# Fitting an antibody to an AsnC-type protein

A methionine on a helix of the target sits at the heart of this binding site, with charged and aromatic residues nearby. The target is an HTH AsnC-type domain-containing protein from Sphingomonadales, and the binder is an antibody Fv. Every structure and binding effect described here was computed rather than measured.

Target sequence: MLDAVDRRILNQLRLNARITNTALAREVGLSESACLRRLKIMEKSGVIRGYTAVVAGVDTDEGTVAIVQVELLRQSEEYLSRFEAAMRKHAQIREWYLLTGMGDYLLRVQIADMEDYATFHREVLSRLPGVSRITSSFAMRSHRKA

Starting antibody: VH: QVQLQESGPGLVKPSETLSLTCTVSGFSATDAIVHWVRQAPGKGLEWLGVILEPDLTFYNTPFTSRLTISVDTSKNQFSLKLSSVTAADTAVYYCARHGKRAMNHWGQGTLVTVSS VL: EIVLTQSPDFQSVTPKEKVTITCRASQSVGTKLHWYQQKPDQSPKLLIKHATTLQSGIPSRFSGSGSGTDFTLTINSLEAEDAATYYCQQDIIGPITFGQGTKLEIK

Here is the predicted structure of the unmutated complex.
């Protein structure tokens, strides 16, 4: 069970995973050795599953995000599996959700510009298996927590 | 040579539908990205929407319920329809081609006045 | 929606002067900011794309700079034909937006 100090450590790491142990200990009110011990316990136990880098480049935050709703002609598990497998082949499809109710899938698609999206829509989205309708929106505002 | 030309009625009555056509030459409407932008007299530029493919359009938020942008690729024509117009819709309307990452070719614009 | 605020709204300038127009975005637009010139009774004309890239056919006295939220259009040695209204425009997120415009007049 995580105590309040462990939660403060995790919050600091979400803001800056490269924070030094000295600075982290100071921020959470621990000695350096106590801070390191808690950190190592959380790493070994799987509370901290790992660290990653956010890398600038073609698929970074310099572009925009399209939120894409896709309706399928059929919704049997076989057709859903084919559609999901096809989506996995395209790095621009950053995440997707199978929805209950009205629409079938909601996709978050990273695009560089309008020309890139027009091409992606024509050559990828429109050719995904079983697609009957595509509705696209540009995100007006976005926020993602680490 | 890339050219765009807006056309349509100069006067539209309140509550009616404003209909405009943008006829293009020097490029094919099939793969073109075309914006519609308007400018009320003495005011700045207001983006209305864009069409990227026949089934791929984006509209500015205030216009989502009233605006339709379409393309007829066989006629090399783009169309704008704005329903339920009021005096606030009086403006010069432009179509503009999006090329090389910006709106690099604009039509001359056409003035539409909404008046009784 | 990303609001673009230009400064100044209006400036009366003397030929040959260096003129600076700024555009501030309410949130980062990266380099997806473009500049247009509009002369009276004419359609807008693209000057600068992607913050710094001069459009073909535009005189080299025009230049653009900036990234993120703060952008500048500079006219080095103003010419009489540069009297116009200037707009910045972003296309990074959601609805495309323009600045309110900066009108330059010749003294």
């Amino acid at each position: 069970m995580l105590d309040a100090v462990d939660r403060r450590i995790l919050n600091q790491l979400r803001l800056n995973a490269r924070i030094t142990n000295t600075a982290l200990a100071r921020e959470v009110g621990l000695s350096e050795s106590a801070c390191l011990r808690r950190l190592k316990i959380m790493e070994k136990s799987g509370v901290i599953r790992g660290y990653t880098a956010v890398v600038a480049g073609v698929d970074t935050d310099e572009g925009t995000v399209a939120i894409v709703q896709v309706e399928l002609l059929r919704q049997s598990e076989e057709y859903l599996s084919r559609f999901e497998a096809a989506m996995r082949k395209h790095a621009q499809i950053r995440e997707w959700y199978l929805l209950t109710g009205m629409g079938d899938y909601l996709l978050r698609v990273q695009i560089a510009d309008m020309e890139d999206y027009a091409t992606f829509h024509r050559e990828v989205l429109s050719r995904l298996p079983g697609v009957s309708r595509i509705t696209s929106s540009f995100a007006m505002r976005s926020h993602r927590k680490a | 040579q890339v050219q765009l030309q807006e056309s349509g009625p100069g006067l539209v009555k309140p509550s009616e539908t404003l209909s405009l056509t943008c006829t293009v030459s020097g490029f094919s409407a099939t793969d073109a990205i075309v914006h519609w932008v308007r400018q009320a007299p003495g005011k700045g530029l207001e983006w209305l929407g864009v069409i990227l493919e026949p089934d791929l359009t984006f509209y500015n938020t205030p216009f989502t319920s009233r605006l339709t942008i379409s393309v007829d690729t066989s006629k090399n024509q783009f169309s704008l329809k704005l329903s339920s117009v009021t005096a606030a819709d009086t403006a010069v309307y432009y179509c503009a081609r999006h090329g090389k990452r910006a709106m690099n070719h604009w039509g001359q614009g056409t003035l539409v006045t909404v008046s009784s | 929606e990303i609001v673009l605020t230009q400064s100044p709204d209006f400036q009366s300038v003397t030929p040959k002067e260096k003129v600076t127009i700024t555009c501030r975005a309410s949130q980062s637009v990266g380099t997806k900011l473009h500049w247009y010139q509009q002369k009276p009774d004419q359609s807008p004309k693209l000057l600068i794309k992607h913050a710094t890239t001069l459009q073909s056919g535009i005189p080299s006295r025009f230049s653009g700079s900036g990234s993120g939220t703060d952008f500048t259009l500079t006219i080095n040695s103003l010419e009489a034909e540069d009297a116009a209204t200037y707009y910045c425009q972003q296309d990074i997120i959601g609805p495309i937006t323009f600045g309110q415009g900066t009108k330059l007049e010749i003294k």

Antibody residues are marked HC for heavy chain or LC for light chain, and unmarked residues belong to the target. Numbering runs sequentially along each chain, without an antibody scheme. Each variant was built on, and compared with, the best design so far, called the template.

## 1. HC L56H + HC R101K + LC G94L

In the starting design, HC Leu56 rested against Tyr117 and His121. HC Arg101 formed a salt bridge with Asp113 and hydrogen-bonded to Glu115 through its backbone, while LC Gly94 grazed Phe138, Ala139 and Met140.

The variant came out behind in the prediction. It could not be placed reliably on the target, so contacts offer no explanation.

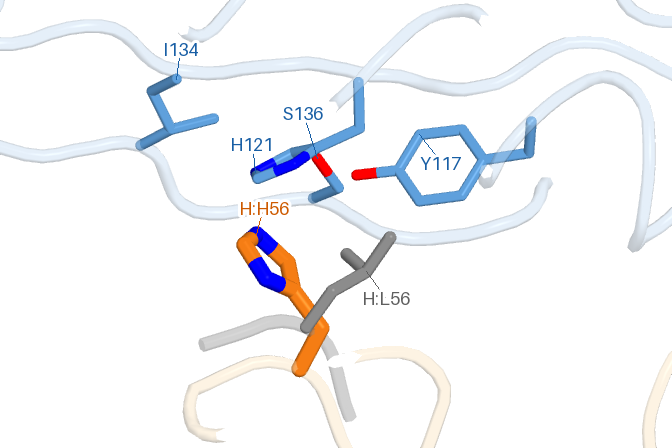
HC L56H beside Tyr117, His121, Ile134 and Ser136, with the old side chain gray, the new one orange and target residues blue. In every panel, a dashed line is a polar contact in that particular model; the discussion ignores those that don't recur across predictions.

## 2. HC D31N + HC F58N + HC G99A

HC Asp31 had a salt bridge to Arg122, HC Phe58 lay across Tyr117, Ser136, Ser137 and Phe138, and HC Gly99 brushed Glu115.

The result was a large predicted gain, and this became the template. HC Asn31 leaned on Arg122 and hydrogen-bonded to it, while HC Asn58 and HC Ala99 made only faint contacts. Elsewhere, HC Ile33 reached Ala118, HC Glu53 met His121, and HC Asp55 hydrogen-bonded to His121. The heavy chain may have settled more snugly against the helix, though no single mutation can take the credit.

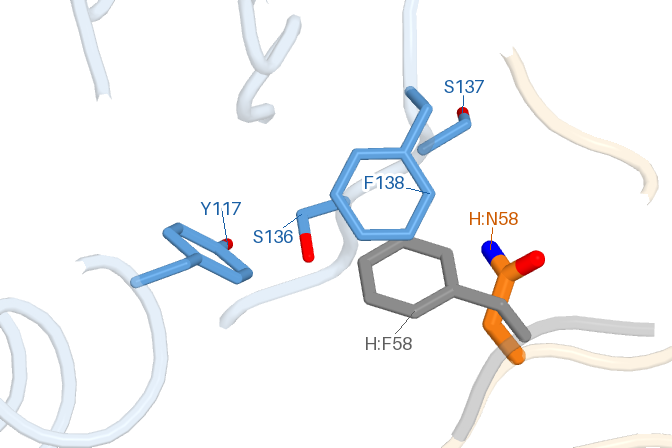
HC F58N with Tyr117, Ser136, Ser137 and Phe138.

## 3. HC L56I + HC R101Y + LC I93L

HC Leu56 touched Tyr117 and His121, the HC Arg101 backbone bonded to Glu115, and LC Ile93 sat against Ala139 and Met140.

This combination underperformed in silico. HC Ile56 and HC Tyr101 broadened their contacts, but LC Leu93 slipped away, HC Glu53 stopped pressing on His121 and Arg122, and HC Asp55 lost its hydrogen bond. Asp113 gained a salt bridge to LC Lys32 but also a like-charged neighbor, LC Asp91. The losses and repulsion probably outweighed the additions.

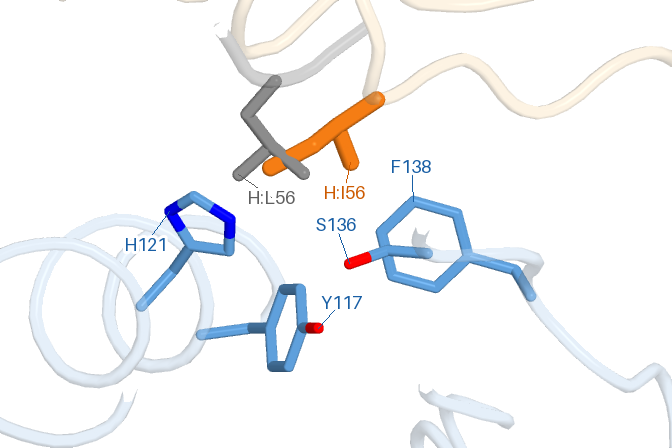
HC L56I with Tyr117, His121, Ser136 and Phe138.

## 4. HC N31H + HC N58H

HC Asn31 was hydrogen-bonded to Arg122, and HC Asn58 only skimmed Ser136 and Phe138.

The pair was predicted to improve binding and was carried forward. HC His31 lay against Arg122, while HC His58 hydrogen-bonded to Tyr117 and contacted Ser137 and Phe138. HC Leu52 also reached Tyr117, although HC His35 left Met114. Histidine combines a flat ring with polar atoms, which may suit these partly polar surfaces.

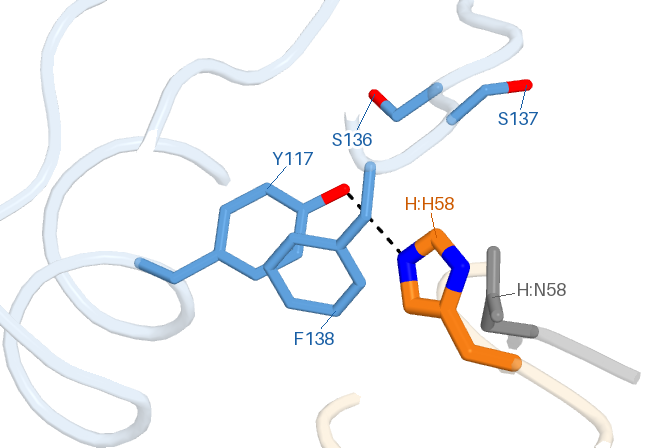
HC N58H with Tyr117, Ser136, Ser137 and Phe138.

## 5. HC H31N + HC E53G + HC H58Q

HC His31 touched Arg122, HC Glu53 met His121 and formed a salt bridge with Arg122, and HC His58 bonded to Tyr117.

The variant fell far behind in the prediction. HC Gly53 made no lasting contact, HC Gln58 kept only Phe138, and HC Asp55 let go of His121. Since HC Asn31 regained its earlier hydrogen bond, the missing salt bridge and Tyr117 contacts are likelier causes.

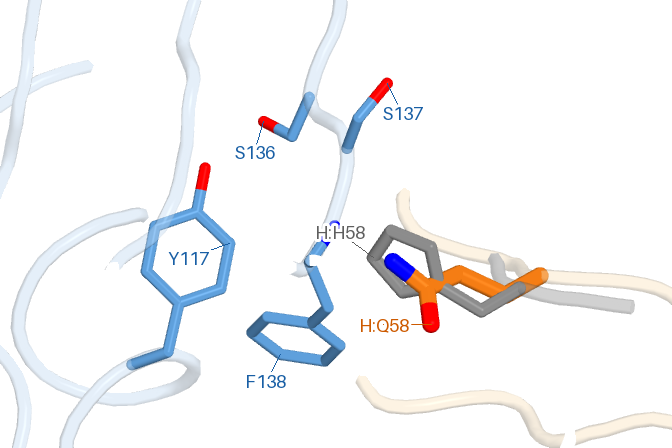
HC H58Q with Tyr117, Ser136, Ser137 and Phe138.

## 6. HC D55G + LC K32L + LC I96Q

HC Asp55 hydrogen-bonded to His121, as LC Lys32 did to the backbone of Ala112. LC Ile96 rested on Met114.

These mutations were computed to be strongly unfavorable. HC Gly55 lost touch with the target, LC Leu32 and LC Gln96 scarcely reached their partners, and HC His58 parted from Tyr117. Removing hydrogen-bonding groups while placing a polar amide beside methionine plausibly weakened several patches at once.

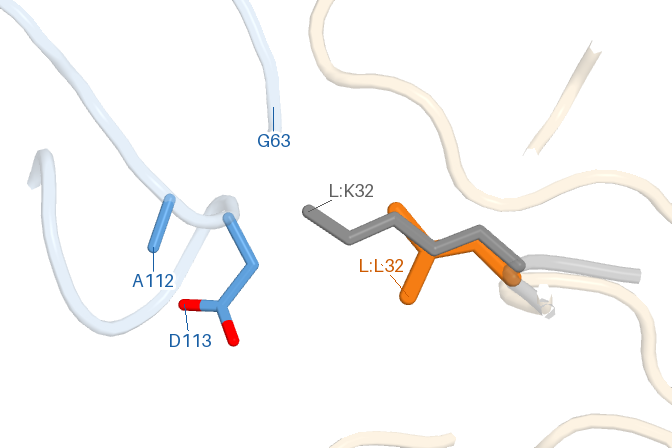
LC K32L with Gly63, Ala112 and Asp113.

## 7. HC D55H + HC L56V + LC I93F

In the template, HC Asp55 bonded to His121, HC Leu56 spanned Tyr117 and His121, and LC Ile93 contacted Met140.

A predicted loss followed. HC His55 found no stable partner, HC Val56 kept only His121, and LC Phe93 shifted to Gly63. With HC His58 also leaving Tyr117, thinner coverage of the helix is a likely reason.

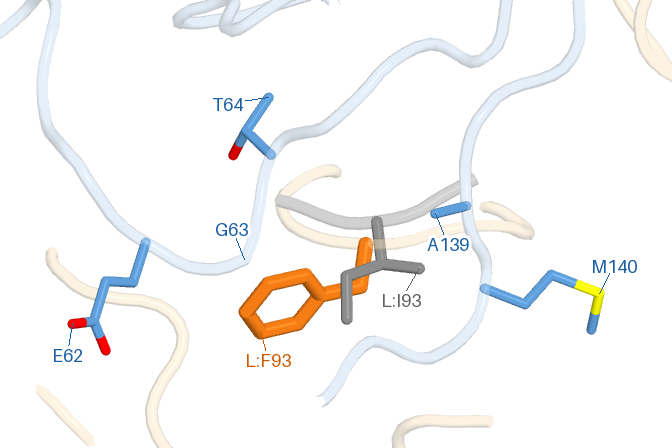
LC I93F with Glu62, Gly63, Thr64, Ala139 and Met140.

## 8. HC E53Q + LC G94V

HC Glu53 paired its charge with Arg122, while LC Gly94 lightly touched Phe138 and Met140.

Together, the mutations were predicted to impair binding. LC Val94 settled on Phe138, and HC Gln53 hydrogen-bonded to His121 and the Ala118 backbone. However, the salt bridge disappeared and HC Asp55 lost His121, suggesting that neutral hydrogen bonds did not make up for the acidic contacts.

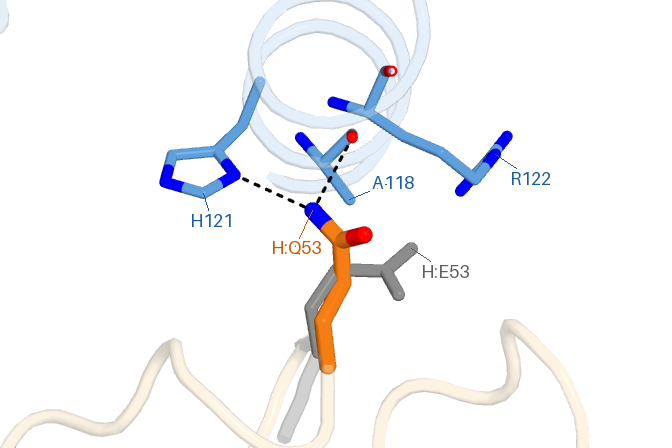
HC E53Q with Ala118, His121 and Arg122.

## 9. HC V50L + HC H98V

HC Val50 just reached Met114, and HC His98 lay against both Met114 and Glu115.

The variant underperformed badly in silico. HC Leu50 made fuller contact with Met114, whereas HC Val98 retained only Glu115. The space around the methionine may have been reshaped, but this modest exchange hardly explains so large a drop.

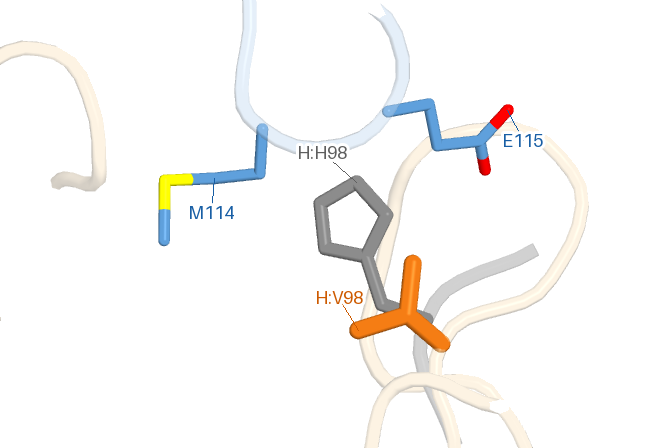
HC H98V with Met114 and Glu115.

## 10. HC D55S + HC L56K

Both HC Asp55 and HC Leu56 contacted His121, and the leucine also touched Tyr117.

The predicted loss was large. No trustworthy bound structure emerged, so any reason is conjecture, but removing an acid and adding a lysine could be costly near a helix bearing Arg122.

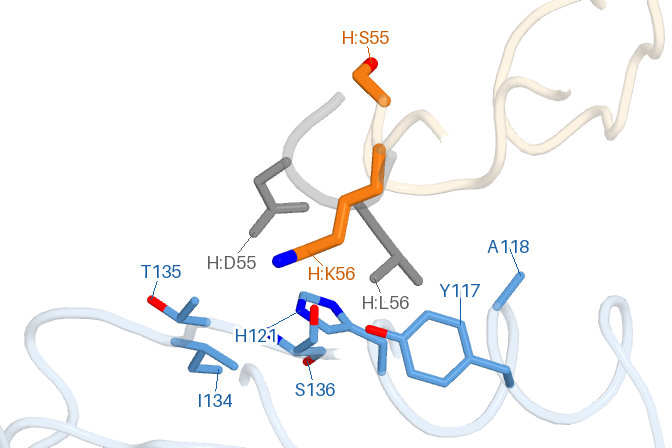
HC D55S + HC L56K with target residues including Tyr117, Ala118, His121 and Ser136.

## 11. HC H58I + LC I92Q + LC I96F

HC His58 engaged Tyr117, Ser137 and Phe138, LC Ile92 grazed Glu62 and Thr64, and LC Ile96 touched Met114.

This set was computed to be unfavorable. LC Gln92 added hydrogen bonds with Gly63 and Thr64, and LC Phe96 spanned Met114 and Phe138. Yet HC Ile58 held only Phe138, and HC Leu52 left Tyr117. The light chain's additions apparently failed to compensate, though the contacts do not settle why.

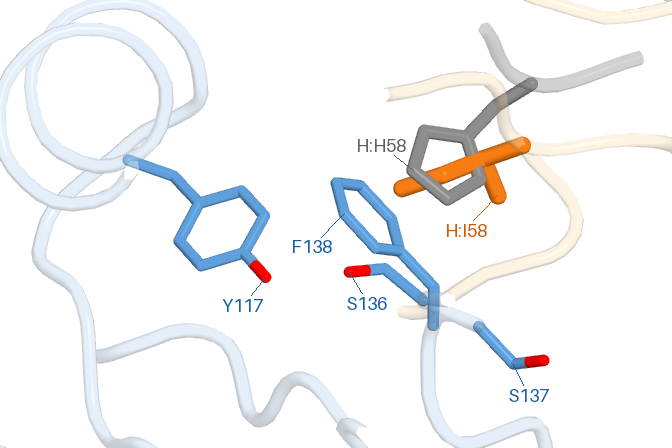
HC H58I with Tyr117, Ser136, Ser137 and Phe138.

## 12. HC H31W + HC E53V + LC P95M

HC His31 and HC Glu53 both met Arg122, the latter through a salt bridge, and LC Pro95 sat on Met140.

The prediction put this variant behind the template. HC Trp31 covered His121 and Arg122, but HC Val53 had no persistent contact, LC Met95 only brushed Met140, and HC His58 lost its hydrogen bond. A bigger ring was probably no substitute for the charge pair.

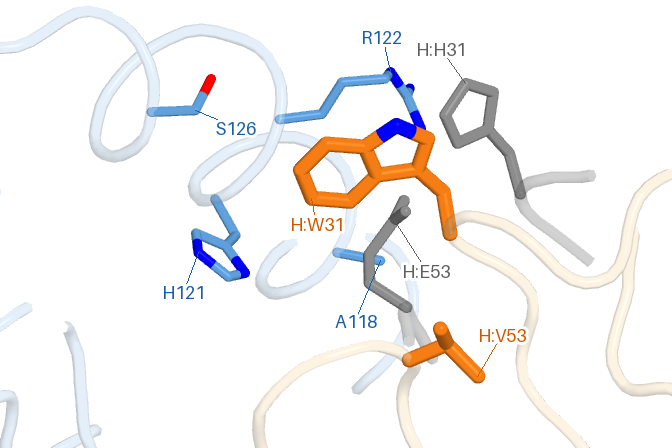
HC H31W + HC E53V with Ala118, His121, Arg122 and Ser126.

## 13. HC H58F + HC H98L + LC I93L

HC His58 bonded to Tyr117, HC His98 contacted Met114 and Glu115, and LC Ile93 lay on Met140.

The variant came out about level in silico, and the template stayed. HC Phe58 lined Ser136, Ser137 and Phe138, HC Leu98 kept Glu115, and LC Leu93 made only glancing contacts. HC Arg101 moved against Asp113. The hydrogen bonds to Tyr117 and His121 vanished, which suggests neither was indispensable.

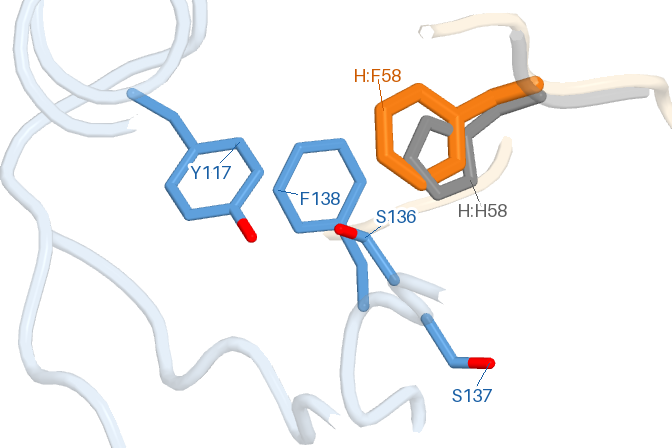
HC H58F with Tyr117, Ser136, Ser137 and Phe138.

## 14. HC H58N + LC G94M + LC P95S

HC His58 touched Tyr117, Ser137 and Phe138, LC Gly94 skimmed Phe138 and Met140, and LC Pro95 rested on Met140.

This variant outperformed the template in silico and replaced it. LC Met94 reached both Met114 and Phe138, HC Asn58 kept only Phe138, and LC Ser95 stayed on Met140. HC His35 returned to Met114, HC Leu56 gained Phe138, and HC Arg101 formed a salt bridge with Asp116. A flexible nonpolar side chain may have filled space left by glycine, though its effect was not isolated.

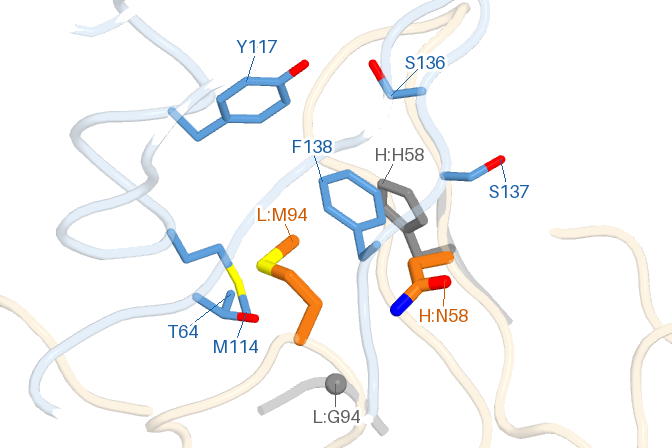
HC H58N + LC G94M with target residues including Met114, Tyr117 and Phe138.

## What this target wants

Variant 14 was the best overall, far ahead of the start in the prediction. It carried HC D31H + HC F58N + HC G99A + LC G94M + LC P95S, and its interface was modelled with confidence.

Final antibody: VH: QVQLQESGPGLVKPSETLSLTCTVSGFSATHAIVHWVRQAPGKGLEWLGVILEPDLTNYNTPFTSRLTISVDTSKNQFSLKLSSVTAADTAVYYCARHAKRAMNHWGQGTLVTVSS VL: EIVLTQSPDFQSVTPKEKVTITCRASQSVGTKLHWYQQKPDQSPKLLIKHATTLQSGIPSRFSGSGSGTDFTLTINSLEAEDAATYYCQQDIIMSITFGQGTKLEIK

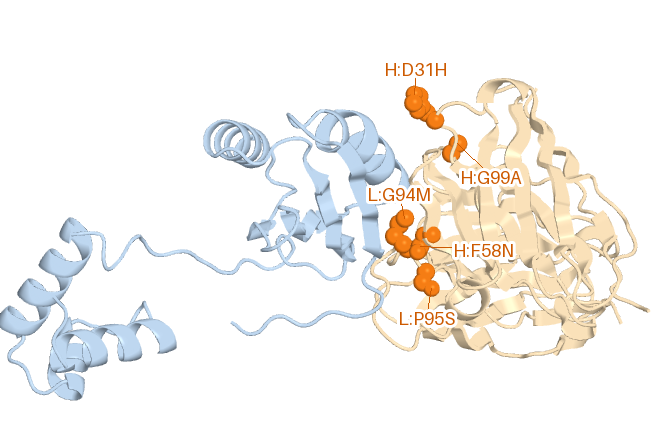
The final complex, with the target pale blue, the antibody pale orange and side chains that differ from the start as orange spheres.

The predictions favor a largely nonpolar enclosure for Met114, built from HC Ile33, HC Val50, HC Leu52 and LC Met94, alongside HC His35 and HC His98. HC Leu56 covers Tyr117, His121 and Phe138, while LC Ile93 and LC Ser95 meet Met140. HC position 58 appears adaptable, with asparagine and histidine each featuring in predicted gains.

Around that core, they favor complementary charge: HC Glu53 facing Arg122, supported by the ring of HC His31, and HC Arg101 facing Asp113 and Asp116. LC Lys32 adds a hydrogen bond to the Ala112 backbone.

The predictions argue against replacing the acids HC Glu53 and HC Asp55, the nonpolar HC Leu56 and LC Ile96, or the basic HC Arg101. Every variant that did so fell behind, although always with other mutations present. Added contacts elsewhere did not rescue those designs.